# A helical minibinder against an archaeal PaREP1/PaREP8 family protein

The starting design is an 81-residue minibinder that lays two helices against a PaREP1/PaREP8 family protein from unclassified Candidatus Bathyarchaeota.

Target sequence: MKRENILENITSAINYLEESMKALVEKNQKEVIRSVWRASADLEHALFLFSLMHQDENPSASWKLSPSAKQFEVGPTLVEAQDLLKEAKDSFEAQNFHEAHKKAWMARGYLLRVHDFFEKMWRKEGKTSS

Starting binder: SEDEDEEEDEEKFKFYKKKLKKYKKAFKRLFKKQMKLAKLMMKSKDDDDDDDEELEELFDEQKNDIEARIEKMKNVVEEED

Here is the predicted structure of the unmutated complex.
């Protein structure tokens, strides 16, 4: 297993999140959904590779996300996830692998909140007929 | 009689197989969320439009990407020389 594969996936996720923010500004919802999904897939890939580094570690057992704000906003959440991935990349390059893993895990959690928001948003759209 | 390298290889294989199973579950969960979103988006459209075809293409792309990533990780997990 190579360190480059983890960094490649983190970097790719950072780039897809940048694309998602551009798409959000352009109000291109389909492209937001596509680029967020791609970032999430890269991140799951990186987290899998992290998990192969430590046979007896359970990283998510003690890690927590910050509580959701009262009003969920997609843009700020994408920025937080991207910032966490940039920090994970920096930590990884400094050979702080535990911190890198934690930050990547947190970024995944924020992206899952975005996926849940998209579902909620479109569920409301389908119910406007009554 | 078996040598000790075979026991280490078997335990390492079980570890990787367990991790690969968790990885497949993570992608299955993510894809399931996207399929549910696609169904909601299709139901909200009453018009003939190209959005349904574009959504189907998007999710076909996602399915293919998942399958390619899983296959790539099988190769990483296997240590055949």
């Amino acid at each position: 297993m190579k360190r480059e594969n983890i960094l490649e996936n983190i970097t790719s996720a950072i780039n897809y999140l940048e694309e998602s923010m551009k798409a959000l500004v352009e109000k291109n919802q389909k492209e937001v959904i596509r680029s967020v999904w791609r970032a999430s897939a890269d991140l799951e890939h990186a987290l899998f590779l992290f998990s192969l580094m430590h046979q007896d570690e359970n990283p998510s057992a003690s890690w927590k996300l910050s509580p959701s704000a009262k009003q969920f906003e997609v843009g700020p959440t994408l920025v937080e996830a991207q910032d966490l991935l940039k920090e994970a990349k920096d930590s990884f390059e400094a050979q702080n692998f535990h911190e890198a893993h934690k930050k990547a895990w947190m970024a995944r959690g924020y992206l899952l909140r975005v996926h849940d928001f998209f579902e909620k948003m479109w569920r409301k759209e389908g119910k406007t007929s009554s | 009689s078996e040598d000790e390298d075979e026991e280490e290889d078997e335990e390492k294989f079980k570890f990787y197989k367990k991790k690969l199973k968790k990885y497949k579950k993570a992608f299955k969960r993510l894809f399931k969320k996207q399929m549910k979103l696609a169904k909601l988006m299709m139901k909200s459209k009453d018009d003939d439009d190209d959005d349904d075809e574009e959504l189907e293409e998007l999710f076909d792309e996602q399915k293919n990407d998942i399958e390619a990533r899983i296959e790539k990780m099988k190769n990483v997990v296997e240590e055949e020389d």

The binder's first helix runs from target Leu52 and Phe48, past Trp37, to Ile33 and Trp122, presenting aromatic and aliphatic side chains. Its second helix adds salt bridges to target Lys30, Arg34, Arg38 and Asp42. All structures and shifts in binding described here are computed predictions, not experimental observations.

## The central helical face and its flanks

Design 1 combines p.Leu20Met, p.Leu30Gln and p.Lys36Phe, for a predicted loss against the start. Originally, binder Leu20 grazes target Phe48, Leu30 rests on target Trp37, Ser40 and His115, and Lys36 pairs with target Glu119. Burying a polar amide or removing the salt bridge may be costly, but the variant cannot be placed reliably.

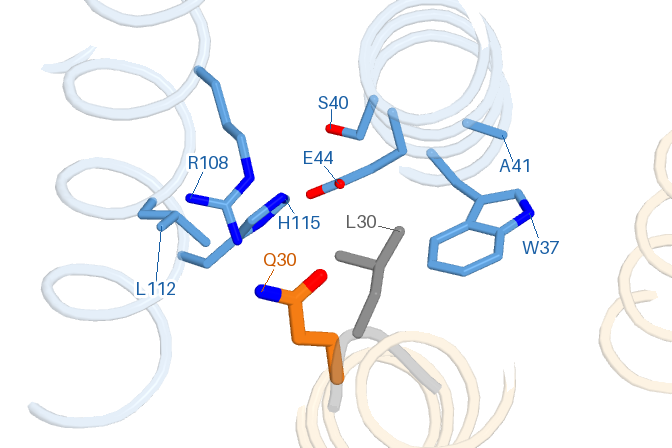
The p.Leu30Gln site near target Trp37, Ser40 and His115, with the old side chain gray, the new one orange and target residues blue. Each close-up shows one of several predicted models, with close polar atoms joined by dashes; only those that persist from model to model count as bonds in the text.

Design 2, with p.Phe15Pro, p.Tyr23Met and p.Lys33Leu, is predicted to be deleterious. It replaces rings lying against target Leu52 and Phe48, and a lysine paired with target Asp116. Proline could also distort the first helix, although the new arrangement is uncertain.

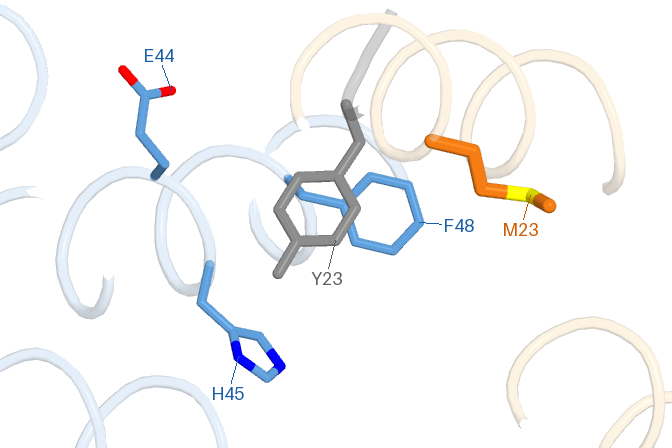
The p.Tyr23Met site, overlaid on the earlier pose, with target Glu44, His45 and Phe48.

With p.Met41Phe and p.Arg69Ser, design 3 is less likely to bind, by the model. Binder Met41 ordinarily fits against target Ile33 and Trp122, while Arg69 bonds to target Asp42 and His45. A rigid ring may crowd the former site and serine may fall short of the latter; no dependable structure settles this.

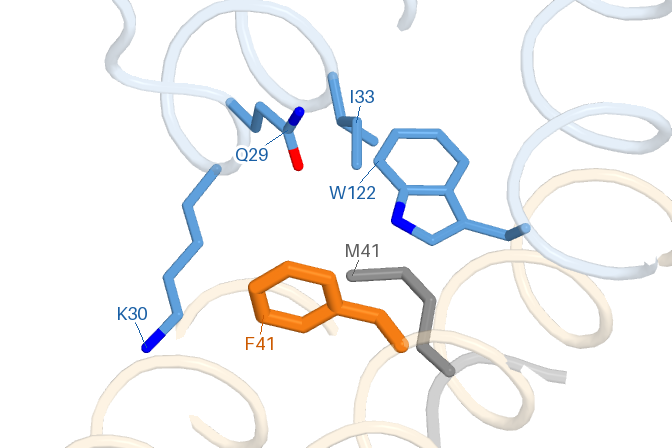
The p.Met41Phe change beside target Ile33 and Trp122.

Design 4 introduces p.Arg29Glu, p.Leu40Phe and p.Arg69Lys and gives a predicted loss. Glutamate should relieve repulsion from target Arg108, but the other changes may disturb packing at target Trp122 and bonding at Asp42. Its placement is unresolved, and the start remains the running best.

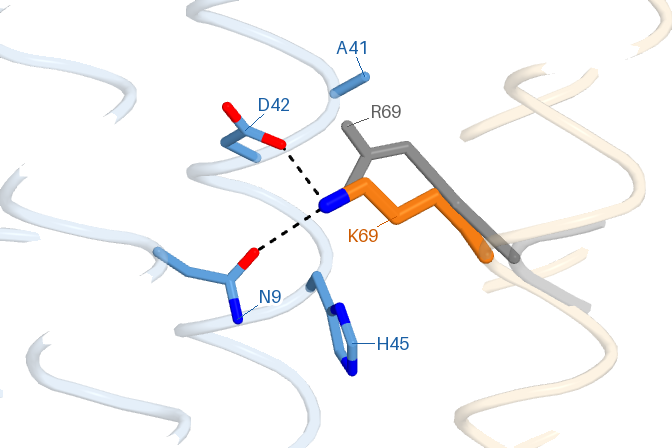
The p.Arg69Lys change near target Ala41, Asp42 and His45.

## Around target Leu52 and His45

Design 5 pairs p.Lys19Ile with p.Lys24Ile, yielding a large predicted gain. Binder Ile19 keeps the lysine's contacts with target Phe48, Ser51 and Leu52 and adds Glu57. This largely nonpolar patch plausibly prefers a hydrocarbon side chain. Binder position 24 makes no lasting contact in either form, but could contribute through the fold. Both changes enter the running best.

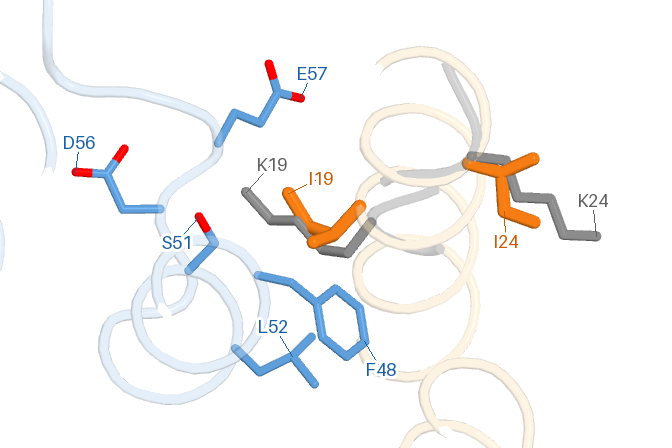
The p.Lys19Ile and p.Lys24Ile changes, with target Phe48, Ser51, Leu52 and Glu57.

Design 6 adds p.Phe15Asn, p.Phe31Leu and p.Arg69His and is predicted to be beneficial. Binder His69 trades arginine's salt bridge to target Asp42 and hydrogen bond to Asn9 for hydrogen bonds to Asp42 and His45. Binder Asn15 gives up most packing around target Gln55, and Leu31 loses a faint contact with target Trp37. A compact polar ring may suit position 69, though its effect is not isolated. All three changes are carried forward.

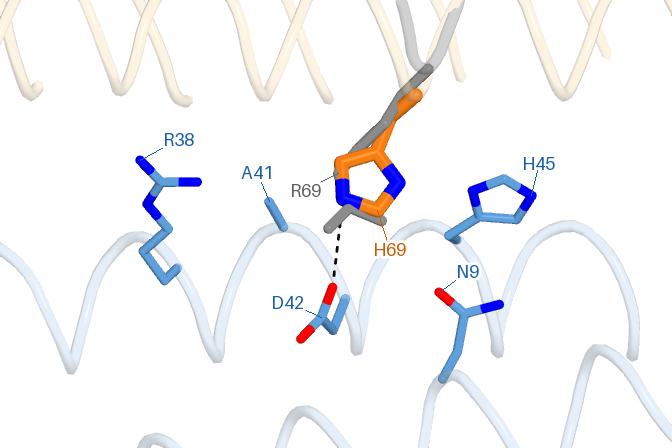
The p.Arg69His change among target Asn9, Asp42 and His45.

In design 7, p.Lys12Val and p.Phe13Tyr are predicted to be neutral together. Binder Val12 settles against target Gln55, which lysine only brushes, while position 13 stays out of contact. The added peripheral packing seems to matter little, and neither change is kept.

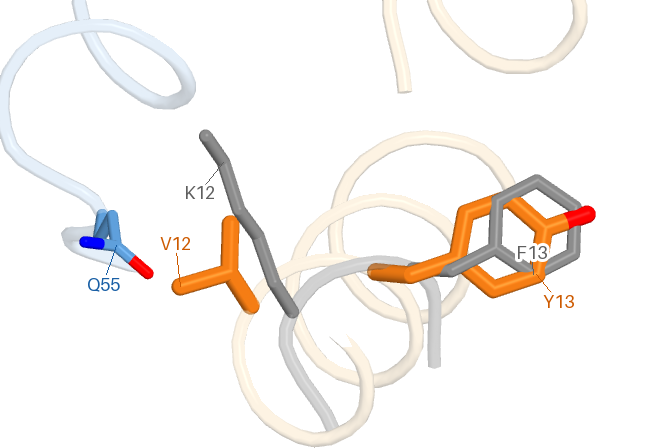
The p.Lys12Val and p.Phe13Tyr changes, with target Gln55.

## The target's Trp37 patch and the charged margins

Design 8 carries p.Ala26Arg, p.Leu37Ile and p.Ala68Glu, with a large predicted loss. Binder Leu37 nestles among target Ile33, Trp37, Phe118 and Trp122, whereas Ile37 meets only Glu119 on the target. Branching nearer the backbone may spoil that hydrophobic fit. Binder Arg26 also approaches the like-charged target Arg108, and binder Glu68 finds no partner. Design 6 remains the running best.

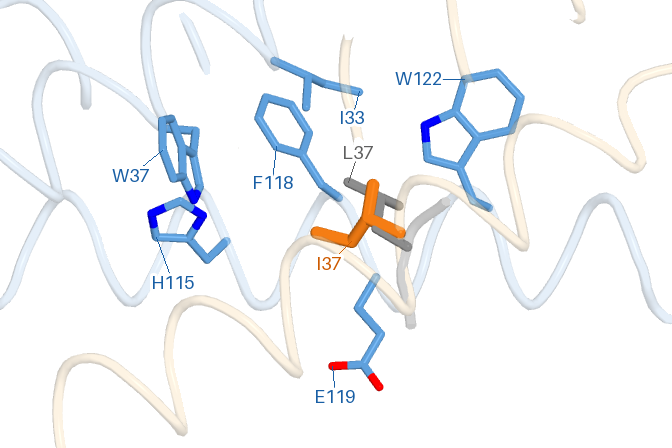
The p.Leu37Ile change amid target Ile33, Trp37, Phe118, Glu119 and Trp122.

For design 9, p.Lys18Leu and p.Glu61Ile leave predicted binding about level. Binder Leu18 still touches target Glu57 but forfeits the salt bridge, and position 61 only skims target Arg38 either way. Neither binder charge appears essential, and the changes are dropped.

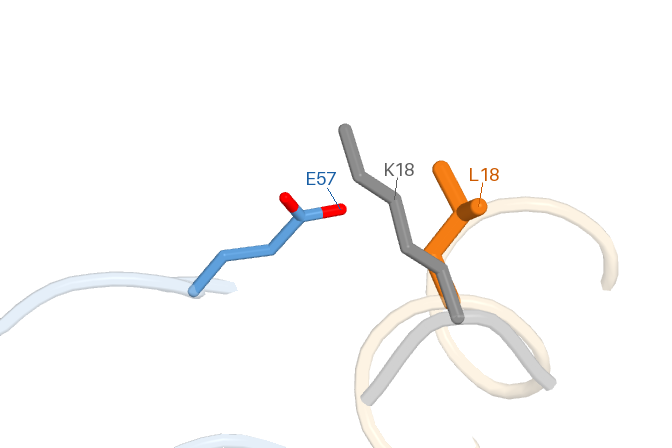
The p.Lys18Leu change next to target Glu57.

Design 10, combining p.Ala26Arg and p.Asp65Val, is predicted to be neutral. Where alanine scarcely reaches target Glu44, binder Arg26 forms a salt bridge and also meets target Trp105, though close to Arg108. Binder Val65 retains contact with target Arg38 without aspartate's charge pairing. These effects may cancel, and the running best stands.

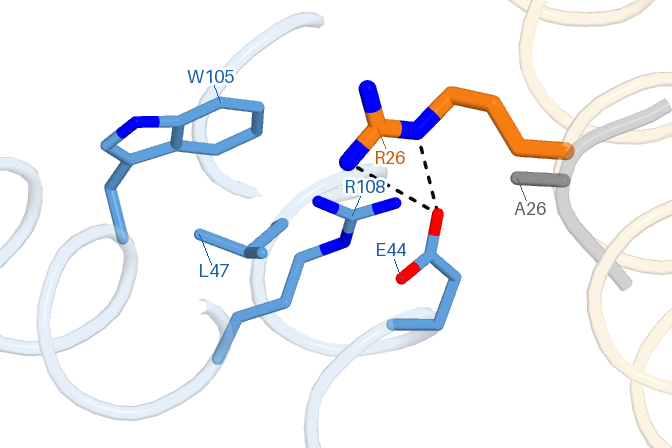
The p.Ala26Arg change with target Glu44, Leu47, Trp105 and Arg108.

With p.Leu30Ala and p.His69Asn, design 11 is much less likely to bind, by the model. Binder Ala30 still meets target Trp37 but no longer Ser40 or Ala41. Binder Asn69 loses histidine's hydrogen bonds to target Asp42 and His45. Both smaller side chains probably leave the centre underfilled, and neither is retained.

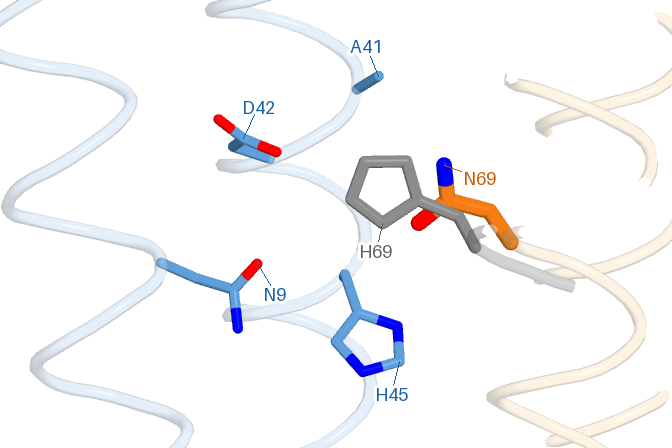
The p.His69Asn change facing target Ala41, Asp42 and His45.

Design 12 joins p.Ala26Arg to p.Asp51Glu, with no appreciable predicted difference, and is set aside. Binder Glu51 preserves the salt bridge to target Lys30, and Arg26 again pairs with target Glu44. Arginine's tolerance here and in design 10 points toward p.Leu37Ile as the liability in design 8, although that design also carries p.Ala68Glu and lacks the arginine's salt bridge.

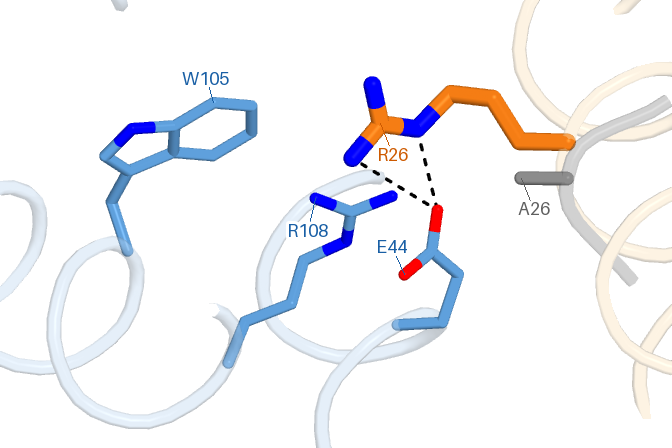
The p.Ala26Arg change near target Glu44, Trp105 and Arg108.

## The target's Glu44–Phe48 stretch and outlying salt bridges

Design 13 makes p.Tyr23Arg, p.Lys45Val and p.Leu58Val and is predicted to be strongly deleterious. Binder Arg23 pairs with target Glu44, but loses tyrosine's hydrogen bond to target Ser51 and nears Arg108. Binder Ile19 also leaves its patch, suggesting that the helix shifts. Binder Val58 loses leucine's contact with target Lys30, which binder Val45 only grazes. The running best is unchanged.

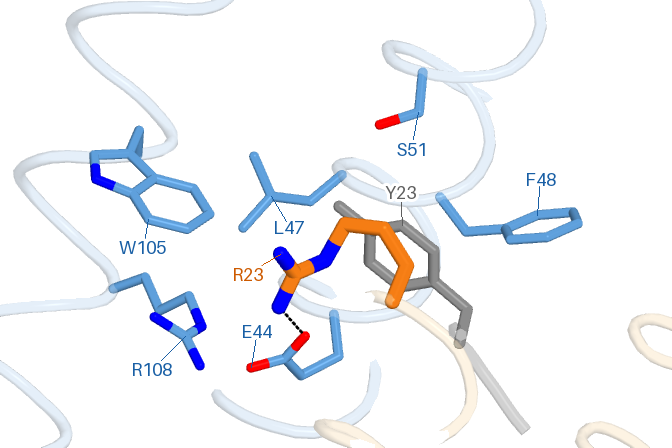
The p.Tyr23Arg change among target Glu44, Phe48, Ser51 and Arg108.

In design 14, p.Lys33Arg and p.Val76Ser give a neutral prediction. Binder Arg33 turns glancing contacts into salt bridges with target Asp116 and Glu119, while Ser76 loosens valine's packing on target Phe48 and Leu49. One effect may offset the other, and neither change is adopted.

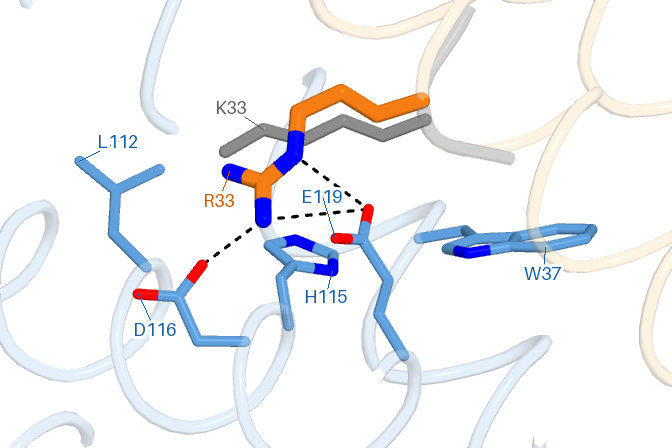
The p.Lys33Arg change beside target Asp116 and Glu119.

Design 15 brings together p.Tyr23Ile, p.Glu54Tyr and p.Glu61Asp for a large predicted loss. Binder Ile23 keeps target Phe48 but loses Leu47 and the hydrogen bond to Ser51. Binder Tyr54 gives up the salt bridge to target Lys30, while position 61 stays marginal. As in design 13, losing binder Tyr23 is a plausible cause, and the changes are discarded.

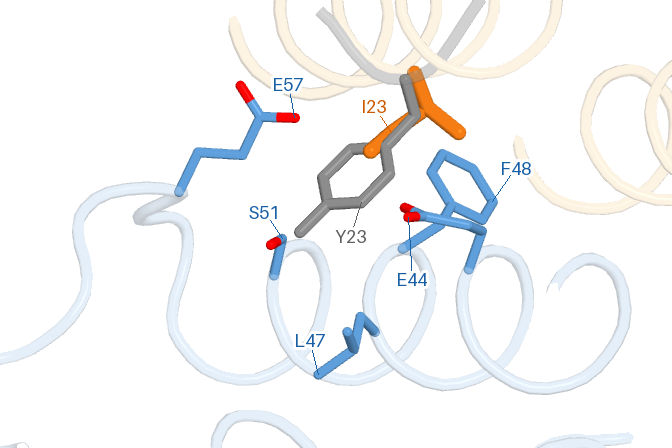
The p.Tyr23Ile change with target Leu47, Phe48 and Ser51.

Design 16, with p.Phe27Glu and p.Leu58Asp, is far less likely to bind than the running best, by the model. Binder Phe27 covers target Ala41, Glu44 and His45, whereas glutamate hardly engages them and may be repelled by the neighbouring acid. Binder Asp58 gains salt bridges to target Arg34 and Arg38, apparently too little to compensate for the lost packing.

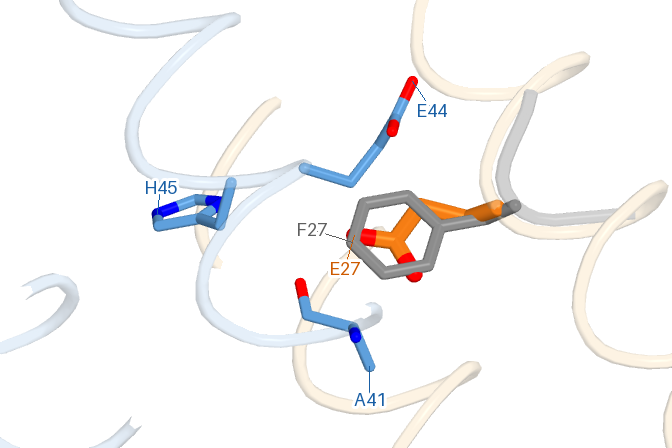
The p.Phe27Glu change opposite target Ala41, Glu44 and His45.

## The interface as a whole

The overall best is design 6, a large predicted gain over the start. It carries p.Phe15Asn, p.Lys19Ile, p.Lys24Ile, p.Phe31Leu and p.Arg69His, and its interface is modelled with confidence.

Final binder: SEDEDEEEDEEKFKNYKKILKKYIKAFKRLLKKQMKLAKLMMKSKDDDDDDDEELEELFDEQKNDIEAHIEKMKNVVEEED

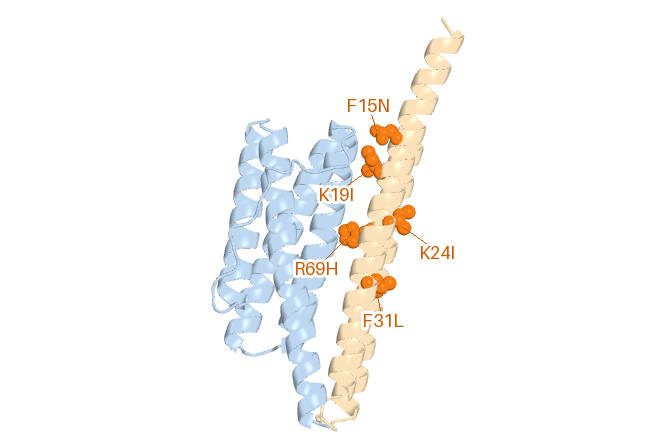
The final complex, with the target pale blue, the binder pale orange and side chains that differ from the start as orange spheres.

The predictions favor a hydrophobic ridge along the binder's first helix: isoleucine at 19 against target Phe48 and Leu52, tyrosine at 23 bonding to target Ser51, phenylalanine at 27 over target Ala41, and leucines at 30 and 37 around target Trp37. On the second helix, they favor histidine at 69 for target Asp42 and His45, and keeping leucine at 58 against target Lys30 and Arg34. These preferences are inferred from combined changes.

Designs that shrink the central side chains, put charge into the ridge or alter the branching at binder position 37 fare worse in the model, so such changes are best avoided. Extra salt bridges at the margins bring no net predicted gain in these combinations and appear to be a poor substitute for close central packing.